Substitutions in a minibinder against a Halomonas HybE-family chaperone

The target is a [NiFe] hydrogenase assembly chaperone of the HybE family from Halomonas, possibly one domain of it.

Target sequence: MQALSPEQYGRLRQLADAWTRHHFKAAKQEPHFNPRLGVDALCFQPLGDELLGALITPLSLSLAMLSQDPEALPPDVGATRRVALPSGDYWFAAERLEPGLGFWRCQVLDDLSDVESLQQASRLAQQLMERVMTSDDG

Starting minibinder sequence: MSEAERRAAYIRRLFIRLLENGSDADVRRELRSSIEAARASGLGTPDVEQHLDIWEPILRLYEKAYARAAAQ

Structure prediction before any mutation:
Amino acid sequence: MQALSPEQYGRLRQLADAWTRHHFKAAKQEPHFNPRLGVDALCFQPLGDELLGALITPLSLSLAMLSQDPEALPPDVGATRRVALPSGDYWFAAERLEPGLGFWRCQVLDDLSDVESLQQASRLAQQLMERVMTSDDG
Amino acid sequence: MSEAERRAAYIRRLFIRLLENGSDADVRRELRSSIEAARASGLGTPDVEQHLDIWEPILRLYEKAYARAAAQ
């Protein structure tokens, strides 16, 4: 909820830029590529030594998690990880974007072609994060 | 597109509607029914099952919230 530090915002910019360098050309060739959307890291908040939030791309909406420490080793390619969030457990998969930069991704929506605007995409990300971070004490 | 993929796409659209308007009881009921039918089919791919494992717990949060409100 509170603003992130300049260093934390820098990590998110690194993530978005690396995603673009690694994926954007191929993403443009996908039939469900949504030209109304860019690459946005939204609603990130600290979770221990990591940052957790939503990653919007022209192809998908995902939960994303990465180390706050730029010197941390990226996760091993092929690794998976169960992450306990207030709403329950989520399985994240390691993605490597560059030799020194990777992150954990849980893809929630694999097709955003039905999303009509940036505003709608941002709202979906906000609603998703609000629900995921809400305790399921039932 | 396979039947499993077509079913998953329908469920994805319902999930988007849930995020946009979780108070809509018809959306919640249809999404629950569609997830249950997809699971019962036994024909889903691992990718489809992985998405259902993400969507269903989130649906449950909405269901609990609105079941309480409806009882009052």

All structures and binding effects described here are predicted by computation; none has been measured.

Round 1. With H51K and D53E, the binder is far superior to the starting design by the score and becomes the incumbent. In the binder's third helix, His51 only rests against target Asp110, whereas Lys51 forms a salt bridge with it, displacing one from binder Arg12. Position 53 has no lasting target contact as either acid. A positive charge plausibly suits this acidic target loop, although the two substitutions are not tested separately.

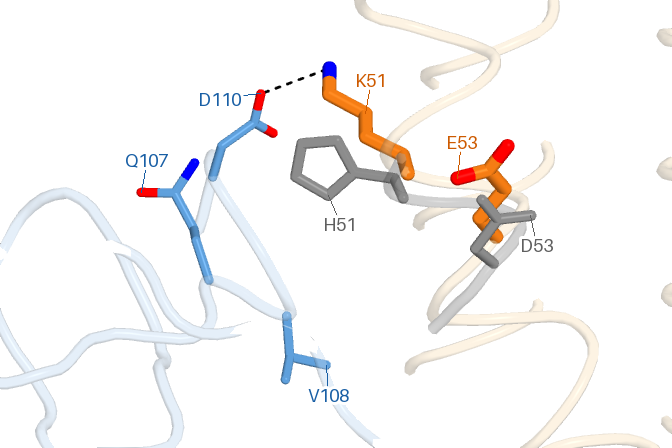
H51K and D53E near target Gln107, Val108 and Asp110, with old side chains gray, new ones orange and target residues blue. The close-ups each come from a single predicted structure, whose polar contacts are dashed; a bond that most other predictions lack is treated as absent in the text.

Round 2. R13E with L61R is predicted to be severely damaging and is not kept. In the binder's first helix, Arg13 lies against target Asp114, and Glu13 puts a like charge beside it. Binder Arg61 gains a salt bridge to target Asp136 and a hydrogen bond to the Ser135 backbone, but loses the leucine's contact with Arg131. Charge repulsion, crowding at position 61 or both may outweigh the new bonds.

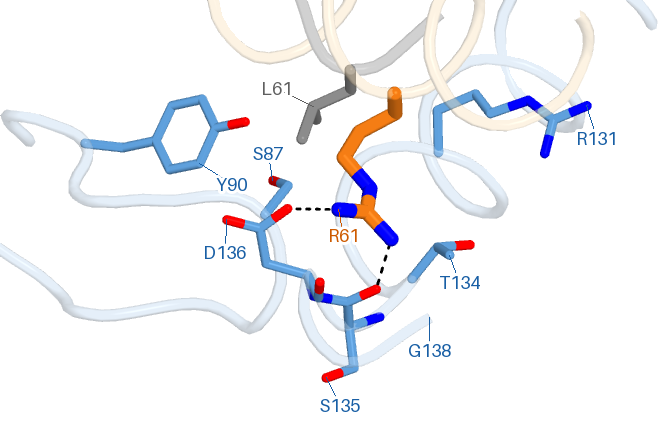
L61R with target Ser87, Arg131, Ser135 and Asp136.

Round 3. The variant carrying F15I and K64W comes out far behind in the prediction, and the incumbent stays. Binder Phe15 covers Val108 and Leu109 on a target strand, while the shorter isoleucine reaches only Leu109. Binder Trp64 lies against target Asp136 without the lysine's salt bridge. Hydrophobic coverage and a charge pair disappear together, so their costs cannot be separated.

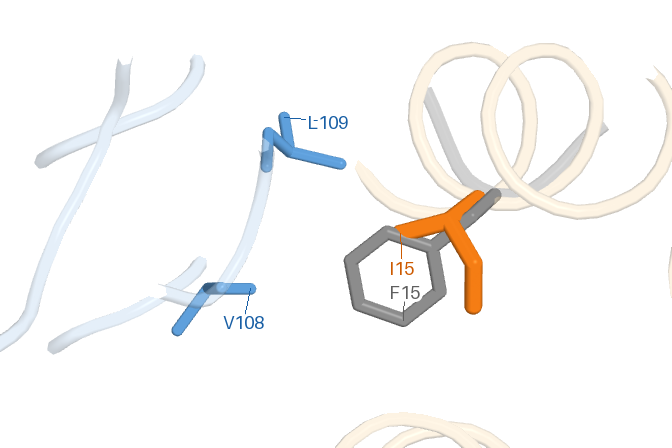
F15I beside target Val108 and Leu109.

Round 4. R12K and L61A are predicted to be tolerated, with no clear gain, and are not adopted. Binder Lys12 preserves the arginine's salt bridges to target Asp111 and Asp114, though not its contact with Leu109 or its backbone hydrogen bond. Binder Ala61 retains only Arg131 among the leucine's target neighbors, while binder Ile58 and Arg68 find new contacts. Charge seems the main requirement at position 12, and bulk appears dispensable at 61.

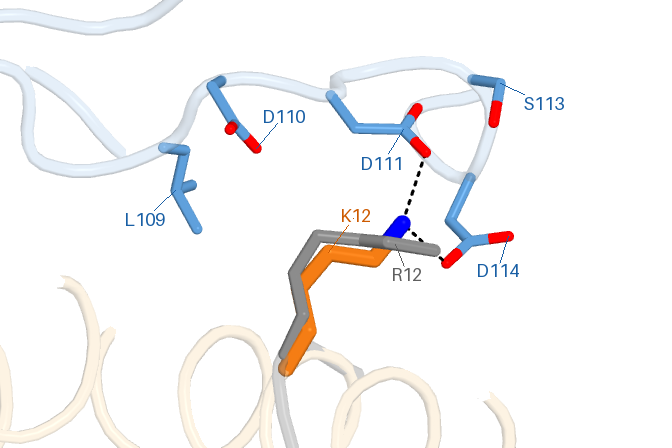
R12K with target Leu109, Asp110, Asp111 and Asp114.

Round 5. L52Y plus A65E yields what is expected to be a stronger binder, and it becomes the incumbent. Binder Ala65 scarcely reaches Arg131 on the target helix, whereas glutamate forms a salt bridge with it. Neither residue at binder position 52 stays in contact with the target. The new charge pair is the likeliest explanation, though an indirect effect of Tyr52 is possible, and binder Leu19, Pro57 and Leu61 also gain contacts.

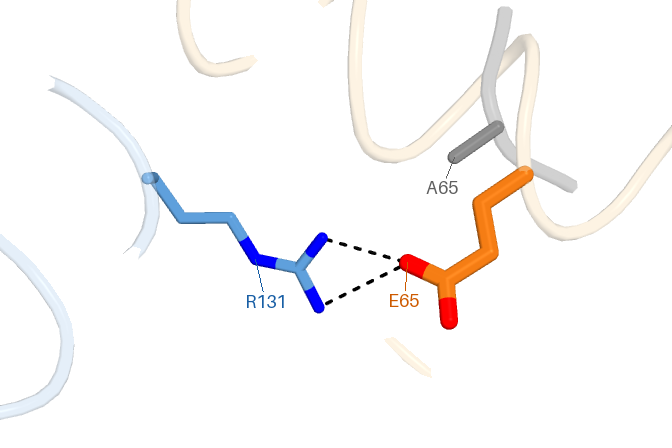
A65E next to target Arg131.

Round 6. By the score, W55I with E65S is greatly inferior, so the incumbent stands. Binder Trp55 hydrogen-bonds to the backbone of target Val108; isoleucine has no side-chain donor and falls out of contact. Binder Ser65 gives up the salt bridge to target Arg131. The third helix thus loses polar attachments to both a strand and a helix of the target, and either loss may contribute.

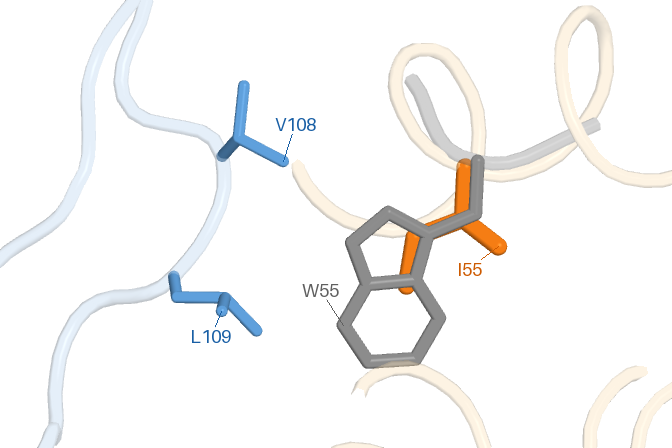
W55I beside target Val108 and Leu109.

Round 7. The I16A and L19S variant is expected to be a much weaker binder and is set aside. In the incumbent, binder Ile16 bridges target Leu109 and Leu124, and binder Leu19 sits against Leu124 and Gln127. The variant has no reliably predicted binding position. Shrinking both side chains, and making one polar, probably leaves too little hydrophobic surface to seat the first helix.

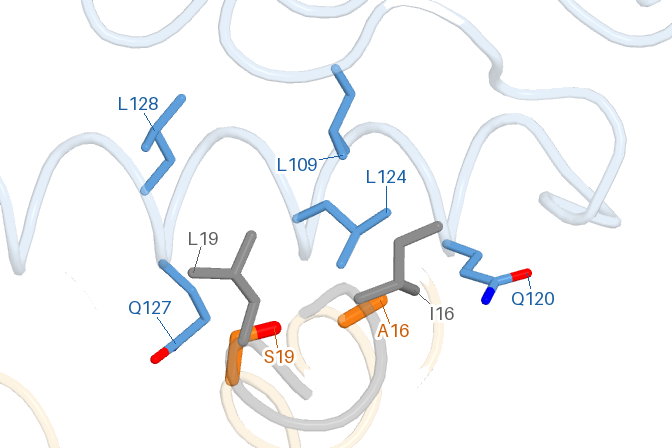
L19S and I16A laid onto the earlier design's pose, with target Leu109, Leu124, Gln127 and Leu128.

Round 8. K51P and E65D come out behind in the prediction and are not carried forward. Binder Pro51 only grazes target Val108, losing the lysine's packing and its salt bridge to Asp110; proline can also distort a helix. Binder Asp65 still pairs with target Arg131, but the hydrogen bond from binder Tyr62 to that arginine disappears. Proline is the more obvious suspect, although the shorter acid may share responsibility.

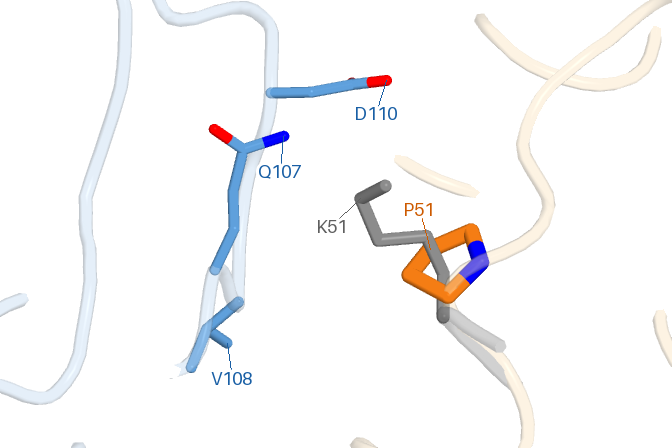
K51P with target Gln107, Val108 and Asp110.

Round 9. Introducing I16R and L19Y is predicted to be very damaging, leaving the incumbent in place. The replaced binder residues both meet target Leu124, and without them the complex cannot be modelled with confidence. Arginine brings charge to a nonpolar patch, and tyrosine brings a large, rigid ring. Together with round 7, this suggests a need for medium-sized aliphatic side chains here.

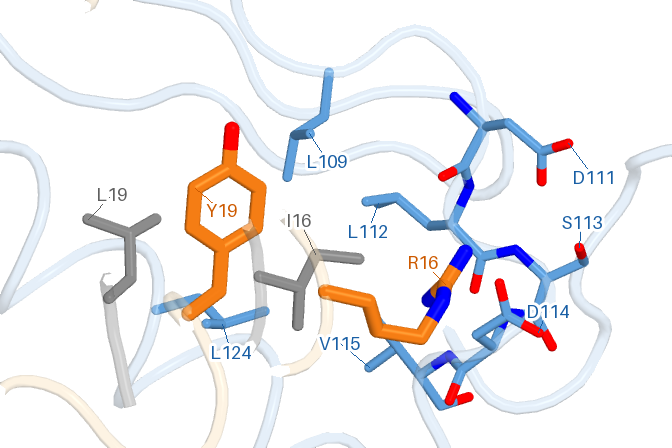
L19Y and I16R laid onto the earlier design's pose, with target Leu109, Asp111, Asp114 and Leu124.

Round 10. F15M combined with K64R is inferior by the score and is dropped. Binder Met15 makes only marginal contact with target Leu109, where phenylalanine engages both Val108 and Leu109. Binder Arg64 maintains the salt bridge to target Asp136. Since that charge pair survives, the loss of the flat aromatic ring is the more plausible cause.

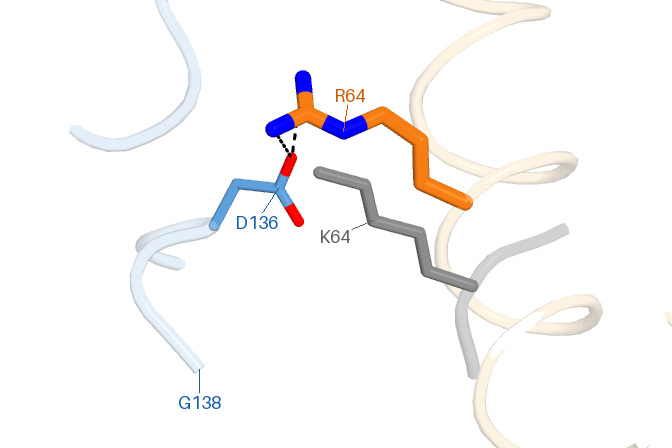
K64R near target Asp136 and Gly138.

Round 11. With F15L and L19A, the design falls far behind the incumbent in the prediction and is discarded. Binder Phe15 and Leu19 lie a helical turn apart, one against the target strand at Val108 and Leu109, the other against the target helix at Leu124 and Gln127. No dependable arrangement emerges for the variant. Both replacements are nonpolar but smaller, suggesting that hydrophobicity without the right volume is insufficient.

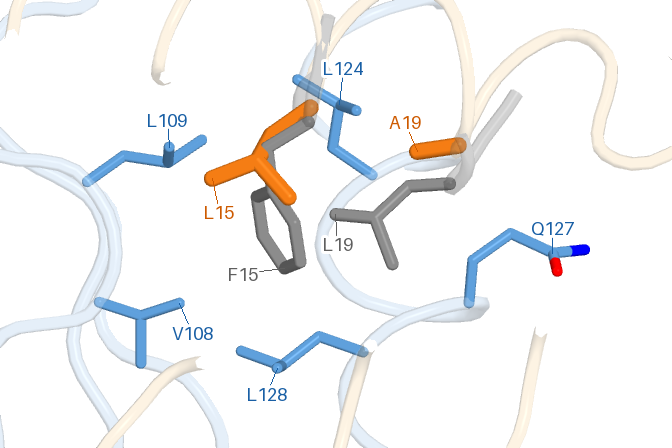
L19A and F15L with target Val108, Leu109, Leu124, Gln127 and Leu128.

Round 12. A much weaker binder is expected from R12I and E20S, and neither is retained. Binder Ile12 still touches target Asp111 but cannot form the arginine's salt bridges to Asp111 and Asp114. Binder Ser20 is too short to reproduce the glutamate's hydrogen bond to target Gln120 or its packing against Leu124. The contrast with lysine in round 4 points to the lost positive charge, though position 20 may matter too.

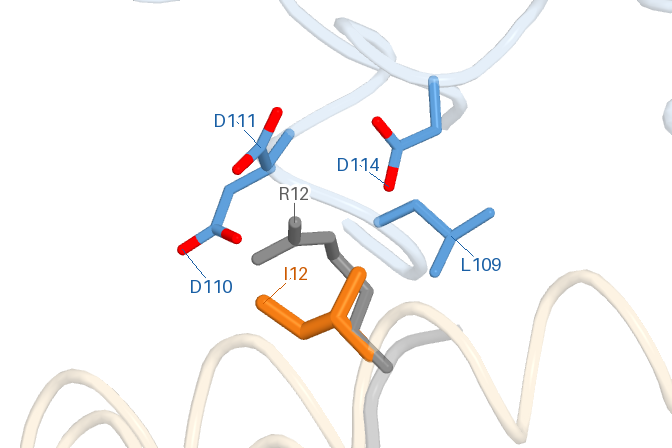
R12I with target Leu109, Asp110, Asp111 and Asp114.

Round 13. The pair L19T and K64R is far inferior by the score, and the incumbent holds. Binder Thr19 keeps target Leu124 but misses Gln127, and binder Ile16 and Glu20 both lose contact with Leu124. Binder Arg64 retains the Asp136 salt bridge and adds hydrogen bonds to the target backbone at Ser135 and Asp136. These additions apparently cannot offset looser packing along the first helix.

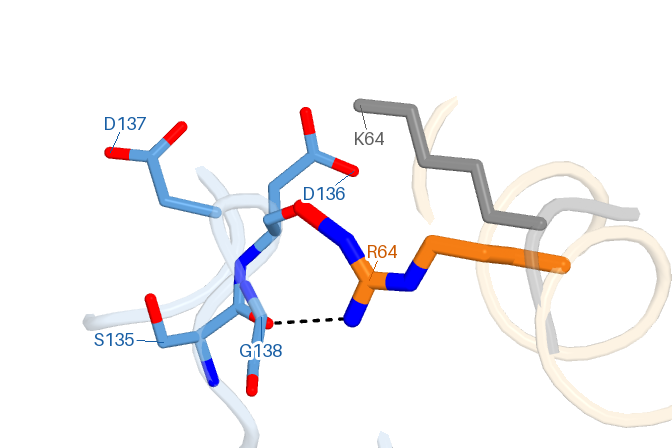
K64R with target Ser135, Asp136, Asp137 and Gly138.

Round 14. R60H and K64S come out about level in the prediction, so the incumbent is unchanged. Binder Arg60 and Lys64 each form a salt bridge with Asp136 in the target's C-terminal tail. His60 offers a hydrogen bond instead, and Ser64 makes no persistent contact. These salt bridges seem to contribute little, perhaps because the tail is mobile and exposed to water.

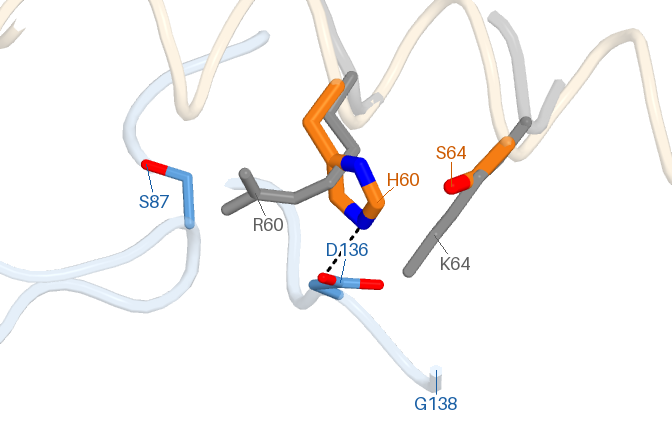
R60H and K64S near target Ser87, Asp136 and Gly138.

Round 15. Substituting R60Y and L61Y is predicted to be strongly damaging, and the variant is rejected. Binder Tyr60 loses hold of target Asp136, while Tyr61 contacts Arg131, Thr134 and Asp136 but not Ser87. Binder Pro57 also leaves target Tyr90, and binder Tyr62 loses its hydrogen bond to Arg131. Given rounds 4 and 14, crowding by the rings seems a likelier cause than the missing salt bridge.

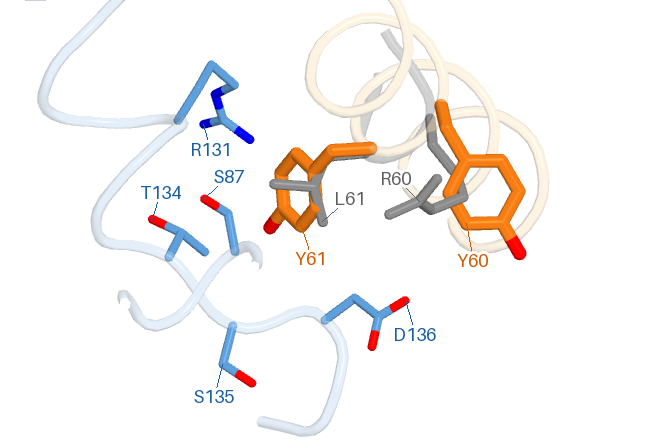
L61Y and R60Y with target Ser87, Arg131, Thr134 and Asp136.

Round 16. F15Y with L19A is expected to be a far weaker binder and does not replace the incumbent. Binder Tyr15 keeps a ring but adds a hydroxyl where phenylalanine meets target Val108 and Leu109, and Ala19 removes most of the side chain facing Leu124. The predicted placement is again uncertain. L19A is shared with round 11, which implicates it but leaves the effect of Tyr15 unresolved.

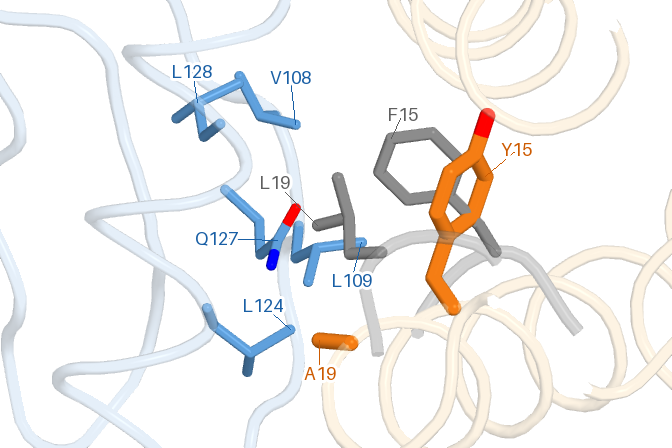
L19A and F15Y with target Val108, Leu109, Leu124, Gln127 and Leu128.

Round 17. W55Y and P57M are predicted to be advantageous, and both enter the new incumbent. Binder Tyr55 preserves the hydrogen bond to the backbone of target Val108 and also packs against Val108 and Leu109. Binder Met57 extends the proline's contact with target Tyr90 to Gly88, and removing proline may regularize the helix. Binder Gln50 gains a hydrogen bond to the target Trp91 backbone, while binder Phe15 and Ile54 lose Val108 and Cys106, respectively. Either substitution could account for the apparently better fit against the target's strands.

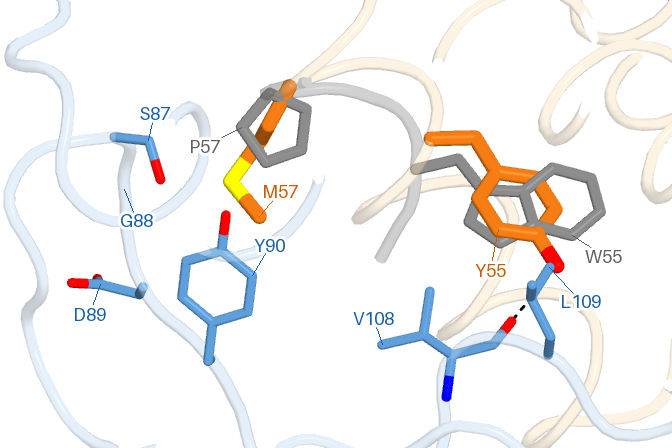
P57M and W55Y with target Gly88, Tyr90, Val108 and Leu109.

Round 18. M57R with K64R is roughly equivalent by the score and is not taken up. Like methionine, binder Arg57 lies along target Gly88 and Tyr90, and it also touches Ser87 and hydrogen-bonds to the Asp89 backbone. Binder Arg64 keeps the salt bridge to target Asp136. Position 57 seems to accept a long, flexible side chain whether charged or neutral.

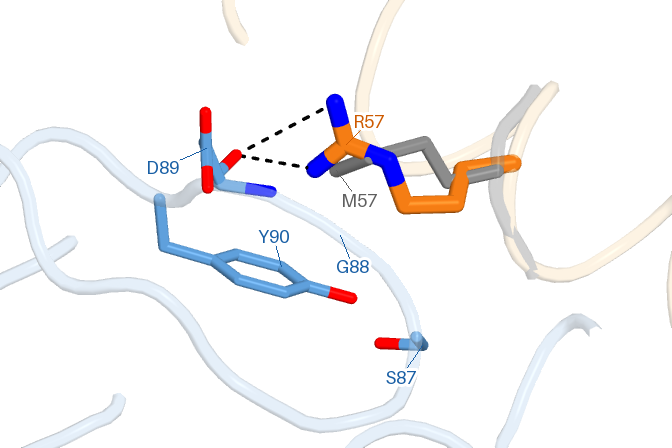
M57R with target Ser87, Gly88, Asp89 and Tyr90.

Round 19. E20L and K51F are predicted to be tolerated without clear benefit, and the incumbent remains. Binder Leu20 trades the hydrogen bond to target Gln120 for packing against Gln120, Arg123 and Leu124, and its backbone bonds to Arg123. Binder Phe51 covers target Gln107, Val108 and Asp110 as lysine does, without the hydrogen bond or salt bridge. Packing may substitute for polar bonds at these positions, or a gain at one may mask a loss at the other.

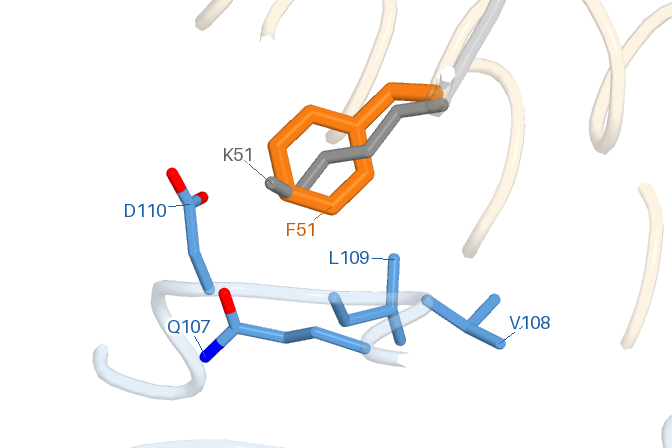
K51F with target Gln107, Val108, Leu109 and Asp110.

The best design overall is that of round 17, carrying H51K, L52Y, D53E, W55Y, P57M and A65E. It is far superior to the starting design by the score, and its interface is predicted with confidence.

Final sequence: MSEAERRAAYIRRLFIRLLENGSDADVRRELRSSIEAARASGLGTPDVEQKYEIYEMILRLYEKEYARAAAQ

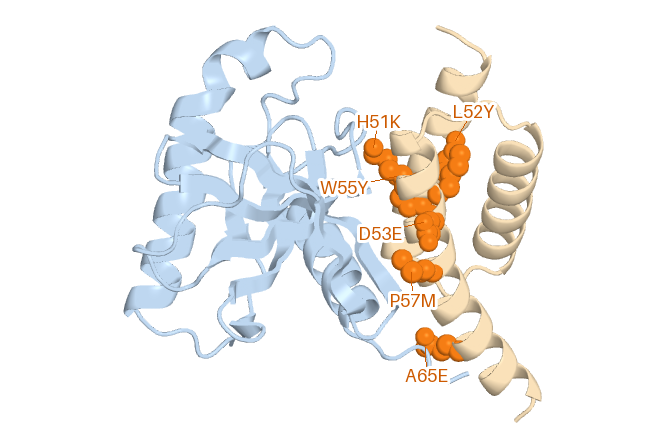
The final complex, with the target pale blue, the binder pale orange and side chains that differ from the start shown as orange spheres.

The predictions favor a closely fitted hydrophobic center, with binder Phe15, Ile16 and Leu19 against target Leu109, Leu124 and Leu128. Every variant that alters this group comes out behind, always with a second substitution present, so smaller, polar or bulkier replacements are best avoided. Beside it, the target loop bearing Asp110, Asp111 and Asp114 favors arginine or lysine at binder position 12 and probably no acid at 13. Position 20 appears to need enough length to reach target Gln120 and Leu124.

On the binder's third helix, the predictions favor lysine or possibly phenylalanine at 51 over proline, an aromatic hydrogen-bond donor at 55 for the target Val108 backbone, and a long side chain at 57 against target Tyr90. Binder Tyr62 and a glutamate at 65 engage target Arg131. Position 61 seems to suit leucine or alanine better than arginine or tyrosine. Salt bridges from positions 60 and 64 to target Asp136 appear optional, and extra bonds to that tail are not predicted to make up for a poorly packed center.